# Designing a nanobody against glutaredoxin

The target is glutaredoxin: MKIEIYGIDEPNYRCAGCEQVKKICEESGHKYKFNRIIVMKDGVPTKDDDILHELKQRIEVGILKLPYIFIDNNYVTFSEFKDLIDY

The starting nanobody, numbered sequentially rather than by an antibody scheme: EVQLVESGGGLVQAGGSLRLSCAASGSISSNSYMGWYRQAPGKQRVVVASISSSGSPYYSNSVKGRFTISRDNAKNTVYLQMNSLKPEDTAVYYCWLIQSVDLNYWGQGTQVTVSS

Modelled complex:
Amino acid sequence: MKIEIYGIDEPNYRCAGCEQVKKICEESGHKYKFNRIIVMKDGVPTKDDDILHELKQRIEVGILKLPYIFIDNNYVTFSEFKDLIDY
Amino acid sequence: EVQLVESGGGLVQAGGSLRLSCAASGSISSNSYMGWYRQAPGKQRVVVASISSSGSPYYSNSVKGRFTISRDNAKNTVYLQMNSLKPEDTAVYYCWLIQSVDLNYWGQGTQVTVSS
Repeated sequence: MKIEIYGIDEPNYRCAGCEQVKKICEESGHKYKFNRIIVMKDGVPTKDDDILHELKQRIEVGILKLPYIFIDNNYVTFSEFKDLIDY
Repeated sequence: EVQLVESGGGLVQAGGSLRLSCAASGSISSNSYMGWYRQAPGKQRVVVASISSSGSPYYSNSVKGRFTISRDNAKNTVYLQMNSLKPEDTAVYYCWLIQSVDLNYWGQGTQVTVSS
């Protein structure tokens, strides 16, 4: 099972959903790749243009609503993620 | 819609102090960032200090140890205490709020002039 997450992983700019998905992966023993679509640059939260571009090649993105979760290259909702990981 | 209202700028002698304030009106995200940029004549606007909603500060190297940023979340207000002011601190200081990375706001700026 290949799990990829696009979200925020910054200590001072938090994403509750991103942290919850990471916690579920870690507690269930599943490996995952975390793509930091928002990074801190000179103390300011900033979009990573390369990672945002990568995400936009995979799905339609309007307003960013993080996290985005992919299992075996398929976009999944948080509910679908929990069902597939049996959590 | 958010509006930013800056105050506290002015003329001060080197070694002196000023306190800048910026009040944000409207609906503010619980994960917002607030901060201060400055722009000297002929220069680019650069970050001075920023602060997370939890109160974690950042300072540029040029102001670290002299300036203190703080934030009152009940009033949606950010403050910049500027001590040991130098002529090179002379600039227009802009309040900034990032509601989300797609939505940020700037104040109109307040002039700070430090004479020798």

Every structure and binding outcome here comes from prediction, not from measurement.

## Trial 1: S56→F + D102→Y

What happens with aromatic side chains in both CDR2 and CDR3?

Result: Predicted binding is about the same, and the starting design remains the running best. Binder S56 hydrogen-bonds to the target's N12, whereas phenylalanine can only rest against it. In CDR3, D102 gives up a salt bridge to target K47, and the tyrosine lies against I63 and L64 instead. Binder S100 also gains a backbone hydrogen bond to target Y13. The new contacts may roughly offset the lost polar ones.

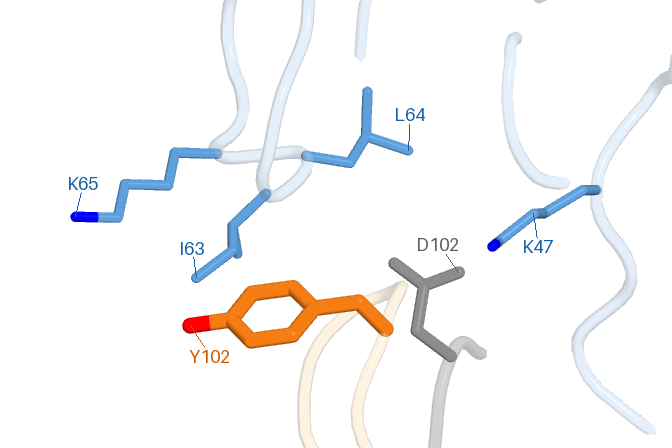
D102→Y near target K47, I63 and L64, with the old side chain in gray, the new one in orange and the target's residues in blue. Dashes in these pictures mark polar contacts in a single prediction; the text goes by what most predictions agree on, which may be fewer bonds.

## Trial 2: S50→G + S100→R

How does the nanobody fare when one serine shrinks and another becomes long and charged?

Result: The pair is computed to be unfavorable. The variant has no reliable pose, so only the old contacts offer clues. S50 in CDR2 hydrogen-bonds to the backbone of target G43, and glycine has no side chain to do that with. S100 in CDR3 only grazes target Y13, where arginine may be hard to accommodate. Either mutation could be responsible.

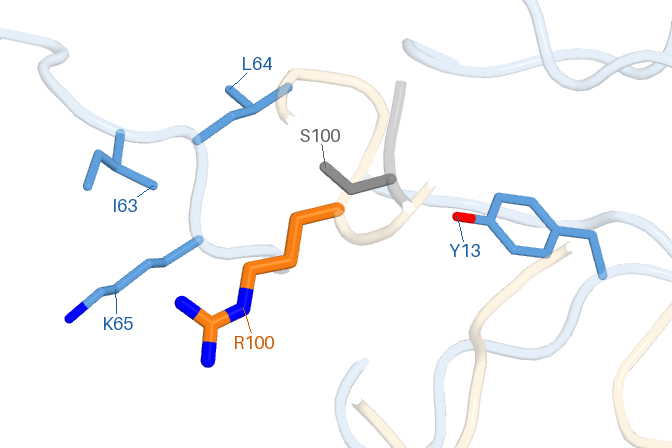
S100→R beside target Y13, I63, L64 and K65.

## Trial 3: Y33→V

What does swapping a CDR1 tyrosine for a small, branched residue do?

Result: There is no clear predicted change, and the mutation is not kept. Binder Y33 touches target N12, Y13, M40 and P45 and hydrogen-bonds to the backbone of N12. Valine retains only the packing with Y13 and P45, and binder N31 loses its hydrogen bond to the backbone of target R14. The contacts do not explain why this costs so little, though nonpolar contact with Y13 and P45 may be the part that counts.

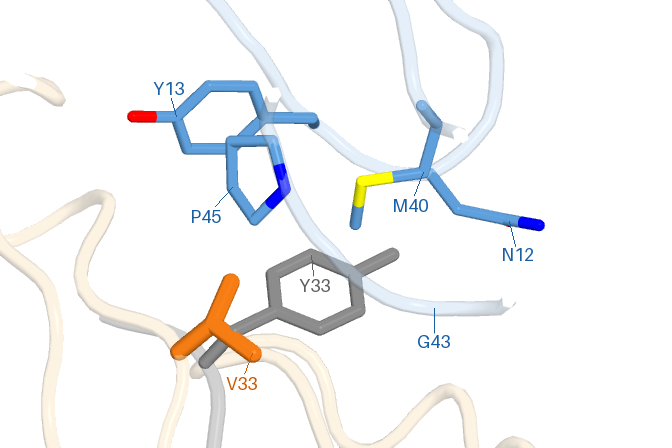
Y33→V among target N12, Y13, M40 and P45.

## Trial 4: W96→D + V101→L

How does CDR3 respond to an acid in place of tryptophan and a leucine in place of valine?

Result: This variant is a poorer predicted binder, and its placement on the target is uncertain. In the running best, W96 rests on target V44, while V101 sits against I38 and K47. Aspartate would put a charge next to a nonpolar strand residue, which makes it the likelier culprit, but the two mutations are not separated.

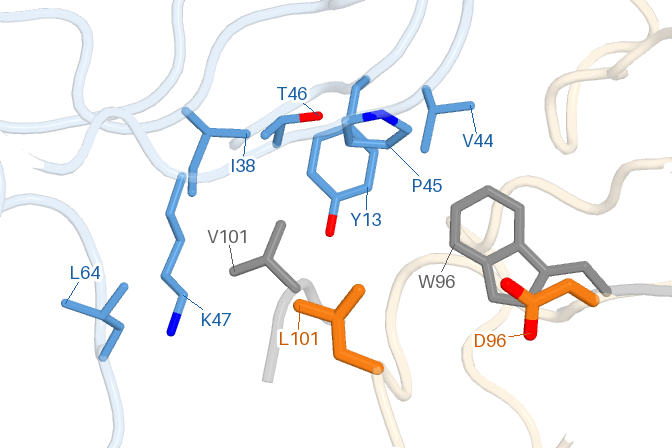
W96→D + V101→L laid onto the earlier design's pose, near target I38, V44, P45 and K47.

## Trial 5: N31→D

Does it matter whether this CDR1 side chain is an amide or an acid?

Result: The acid brings a predicted loss, with no dependable pose. Binder N31 lies against target Y13 and hydrogen-bonds to the backbone of R14. Aspartate has nearly the same shape, but it is charged and lacks the amide's hydrogen-bond donor. A nearby arginine might seem to invite an acid, yet the existing bond is to its backbone, which may suit a neutral amide better.

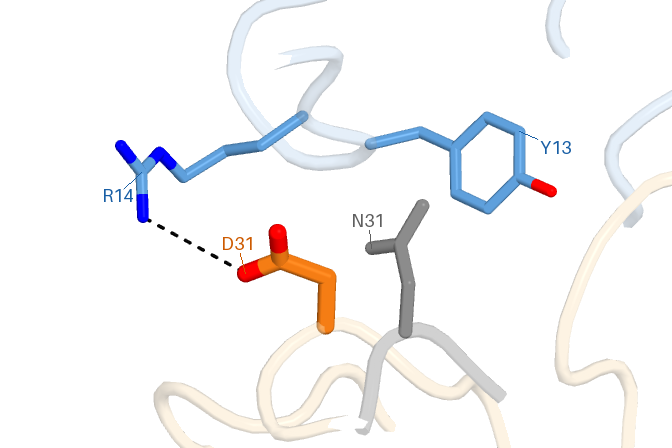
N31→D next to target Y13 and R14.

## Trial 6: N31→I + Y33→F

What follows from making two CDR1 residues nonpolar?

Result: Predicted binding falls, and the model cannot settle on a pose. Isoleucine removes the amide beside the backbone of target R14, and phenylalanine removes the hydroxyl beside the backbone of N12. Since valine is tolerated at binder position 33 and aspartate alone is harmful at 31, suspicion falls on N31→I, although this trial does not isolate it.

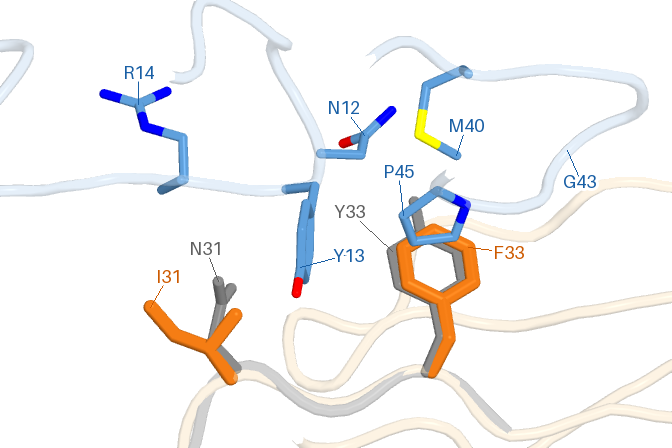
N31→I + Y33→F laid onto the earlier design's pose, near target N12, Y13, R14 and P45.

## Trial 7: S56→R + Y58→E

What do opposite charges do in CDR2?

Result: They are computed to be unfavorable, and no convincing pose emerges. Binder Y58 covers the target's loop at D42 and G43. Glutamate takes away that ring and could be repelled by D42. Arginine, meanwhile, is much longer than the serine that bonds to target N12, so both mutations may contribute.

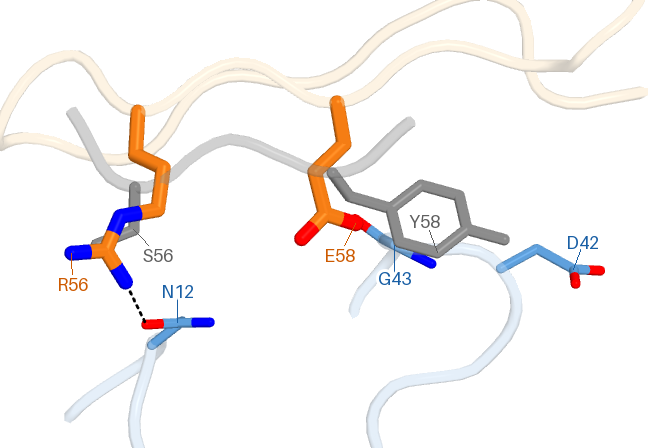
S56→R + Y58→E near target N12, D42 and G43.

## Trial 8: S56→Q + Y58→L

How do uncharged replacements fare at the same two positions?

Result: The predicted loss is large, again without a trustworthy pose. Glutamine can form hydrogen bonds but may be poorly placed for target N12, and leucine lacks the flat face that tyrosine presents to D42 and G43. Charge therefore seems unlikely to be the whole problem at these positions. The shared feature of this trial and the previous one is that both S56 and the Y58 ring are replaced.

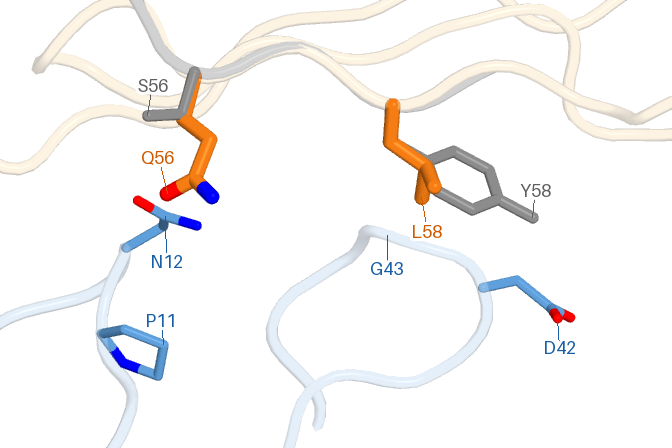
S56→Q + Y58→L laid onto the earlier design's pose, near target P11, N12, D42 and G43.

## Trial 9: S50→T + S56→H

What happens when two CDR2 serines become larger polar residues?

Result: The variant is a better predicted binder and becomes the running best, with both mutations carried forward. T50 keeps the hydrogen bond to the backbone of target G43 and now also packs against that residue, plausibly through its extra methyl group. H56 preserves both the packing and the hydrogen bond with target N12. Adding bulk while retaining polar bonds may explain the gain, but neither mutation can claim it alone.

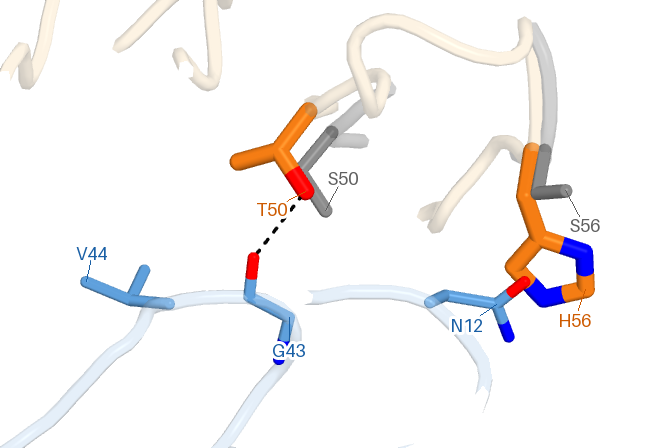
S50→T + S56→H beside target N12, G43 and V44.

## Trial 10: Y33→R + S100→P

What is the effect of an arginine in CDR1 together with a proline in CDR3?

Result: The combination is computed to be strongly unfavorable and leaves the pose unresolved. Arginine puts a charge where binder Y33 meets the largely nonpolar Y13, M40 and P45 of the target. S100 makes only glancing contact with Y13, but proline restricts the backbone and could reshape CDR3. The blame cannot be divided between them.

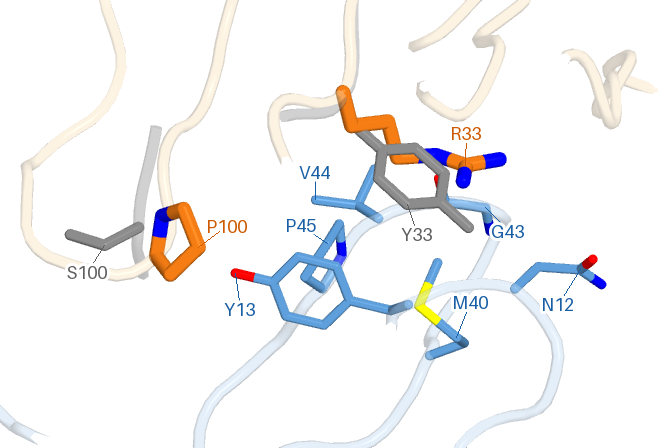
Y33→R + S100→P laid onto the earlier design's pose, near target N12, Y13, M40 and P45.

## Trial 11: Y58→S

What if this CDR2 residue keeps a hydroxyl but loses its ring?

Result: Serine gives a predicted loss. It scarcely reaches target D42 and G43, and a new contact between binder V101 and target T46 does not compensate. Glycine has no side chain, so G43 leaves backbone exposed for a flat ring to lie on. This single mutation suggests that the ring matters, in keeping with trials 7 and 8.

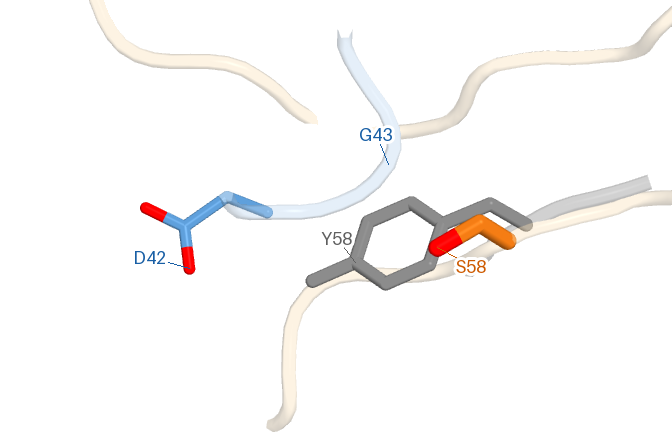
Y58→S at target D42 and G43.

## Trial 12: T50→S + S52→P

How does CDR2 handle a return to serine at 50 alongside a proline at 52?

Result: This is a much poorer predicted binder, with no credible pose. The reversion removes the methyl group of T50, which sits against target G43. S52 only brushes target N12, but proline there could distort the loop. Because serine at 50 supports a pose in the starting design, the proline is the stronger suspect.

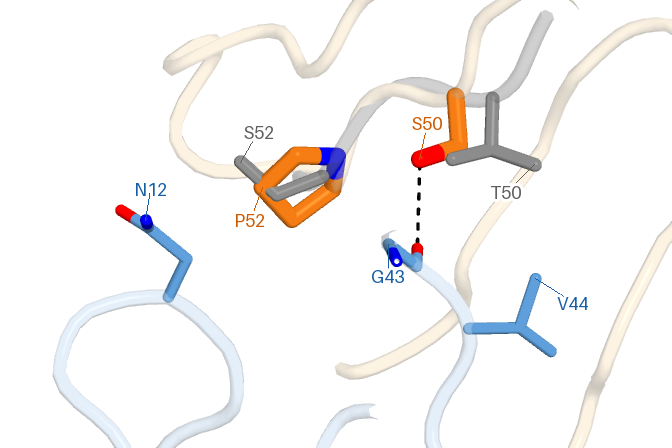
T50→S + S52→P near target N12, G43 and V44.

## Trial 13: D102→T

What does a small neutral residue do in place of the CDR3 aspartate?

Result: It produces a predicted gain, and T102 joins the running best. In the previous running best, D102 forms a salt bridge with target K47 and a hydrogen bond to the backbone of L64. Threonine gives up both and simply packs against K47.

The rest of the interface shifts too. Binder S52 settles against target N12, S54 hydrogen-bonds to N12, and W96 reaches P45. Binder Y33 loses its bond to the N12 backbone, and V101 moves off target P45 and K47. The benefit may come from this overall reseating. As trial 1 also suggests, the salt bridge appears dispensable.

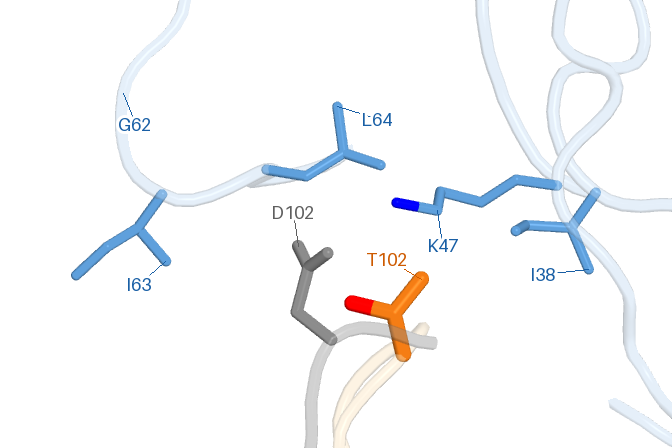
D102→T near target I38, K47 and L64.

## Trial 14: S52→A + V101→L

What comes of a little more nonpolar character in CDR2 and CDR3?

Result: The pair is computed to be favorable, and both mutations enter the running best. A52 touches target N12 just as serine does. L101 keeps valine's backbone hydrogen bond to target Y13 and its contact with I38, while extending to L64 and L66. Fuller coverage of this hydrophobic patch is a plausible cause, though alanine's share is unknown. The same leucine appears in trial 4, which further points to W96→D as the problem there.

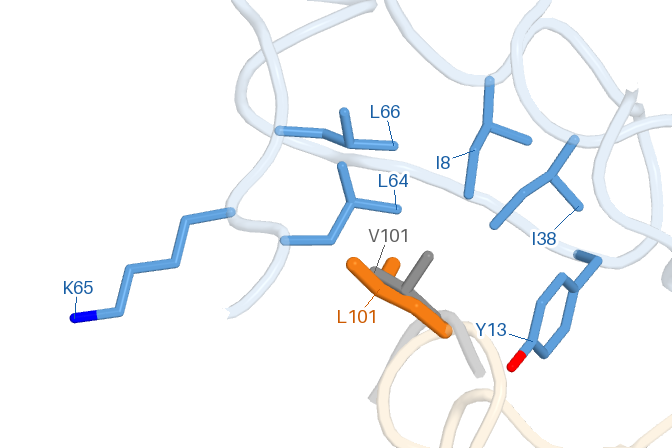
V101→L among target Y13, I38, L64 and L66.

## Trial 15: T102→Q

How does a longer neutral side chain compare at position 102?

Result: Glutamine makes a poorer predicted binder. It keeps only faint contact with target K47, and neighboring binder L101 trades target I38 for I8. Compact threonine may sit better against the lysine and help hold the leucine in place.

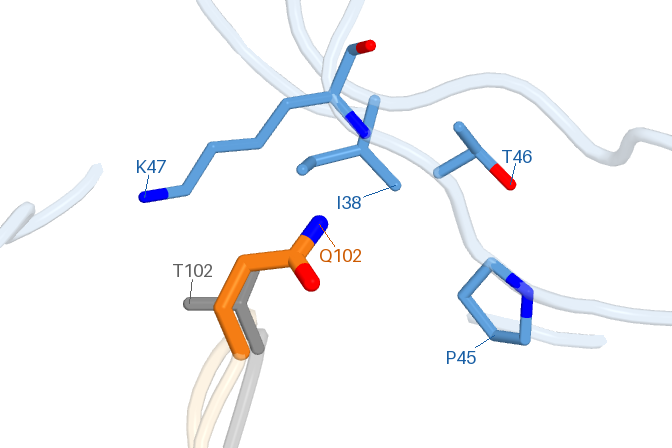
T102→Q near target I38, P45, T46 and K47.

## Trial 16: S32→Y + L101→I

What do a tyrosine in CDR1 and an isomer of leucine in CDR3 change?

Result: Predicted binding holds about level, so neither mutation is kept. Binder Y32, like the serine it replaces, hardly meets target Y13. I101 reproduces leucine's backbone hydrogen bond to Y13 and its packing with I38, L64 and L66. The patch seems to accept either side chain.

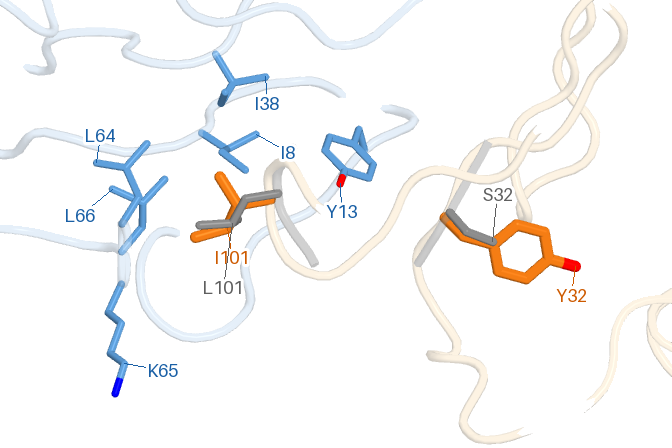
S32→Y + L101→I, with target Y13, I38, L64 and L66 shown.

## The overall best

The best design comes from trial 14 and carries S50→T + S52→A + S56→H + V101→L + D102→T. It is a far better predicted binder than the starting nanobody, although its modelled interface is only moderately confident.

Its sequence is: EVQLVESGGGLVQAGGSLRLSCAASGSISSNSYMGWYRQAPGKQRVVVATIASSGHPYYSNSVKGRFTISRDNAKNTVYLQMNSLKPEDTAVYYCWLIQSLTLNYWGQGTQVTVSS

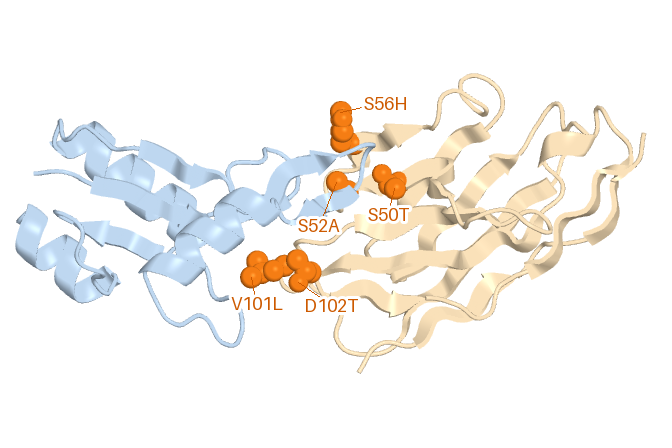
The final complex, with the target in pale blue, the binder in pale orange and the side chains that differ from the start as orange spheres.

## What glutaredoxin wants from a binder

In CDR1, the predictions favor asparagine at binder position 31, against target Y13 and the backbone of R14. Position 33 covers Y13 and P45 with tyrosine, and valine does about as well in the starting design.

In CDR2, they favor threonine at 50 and a tyrosine ring at 58 to hold the target's D42–G43 loop. Binder A52, S54 and H56 gather around target N12, with S54 supplying the hydrogen bond in the final model.

In CDR3, the favored arrangement is largely nonpolar. Binder W96 covers target V44 and P45, I98 also meets P45, and leucine or isoleucine at 101 spans I38, L64 and L66. At 102, threonine against target K47 is preferred to aspartate or glutamine.

The clearest things to avoid, according to the predictions, are an acid at binder position 31 and loss of the ring at 58. Charges at 33 or 96, glycine at 50, arginine at 100 and proline at 52 or 100 also accompany predicted losses, though each is tested only alongside another mutation.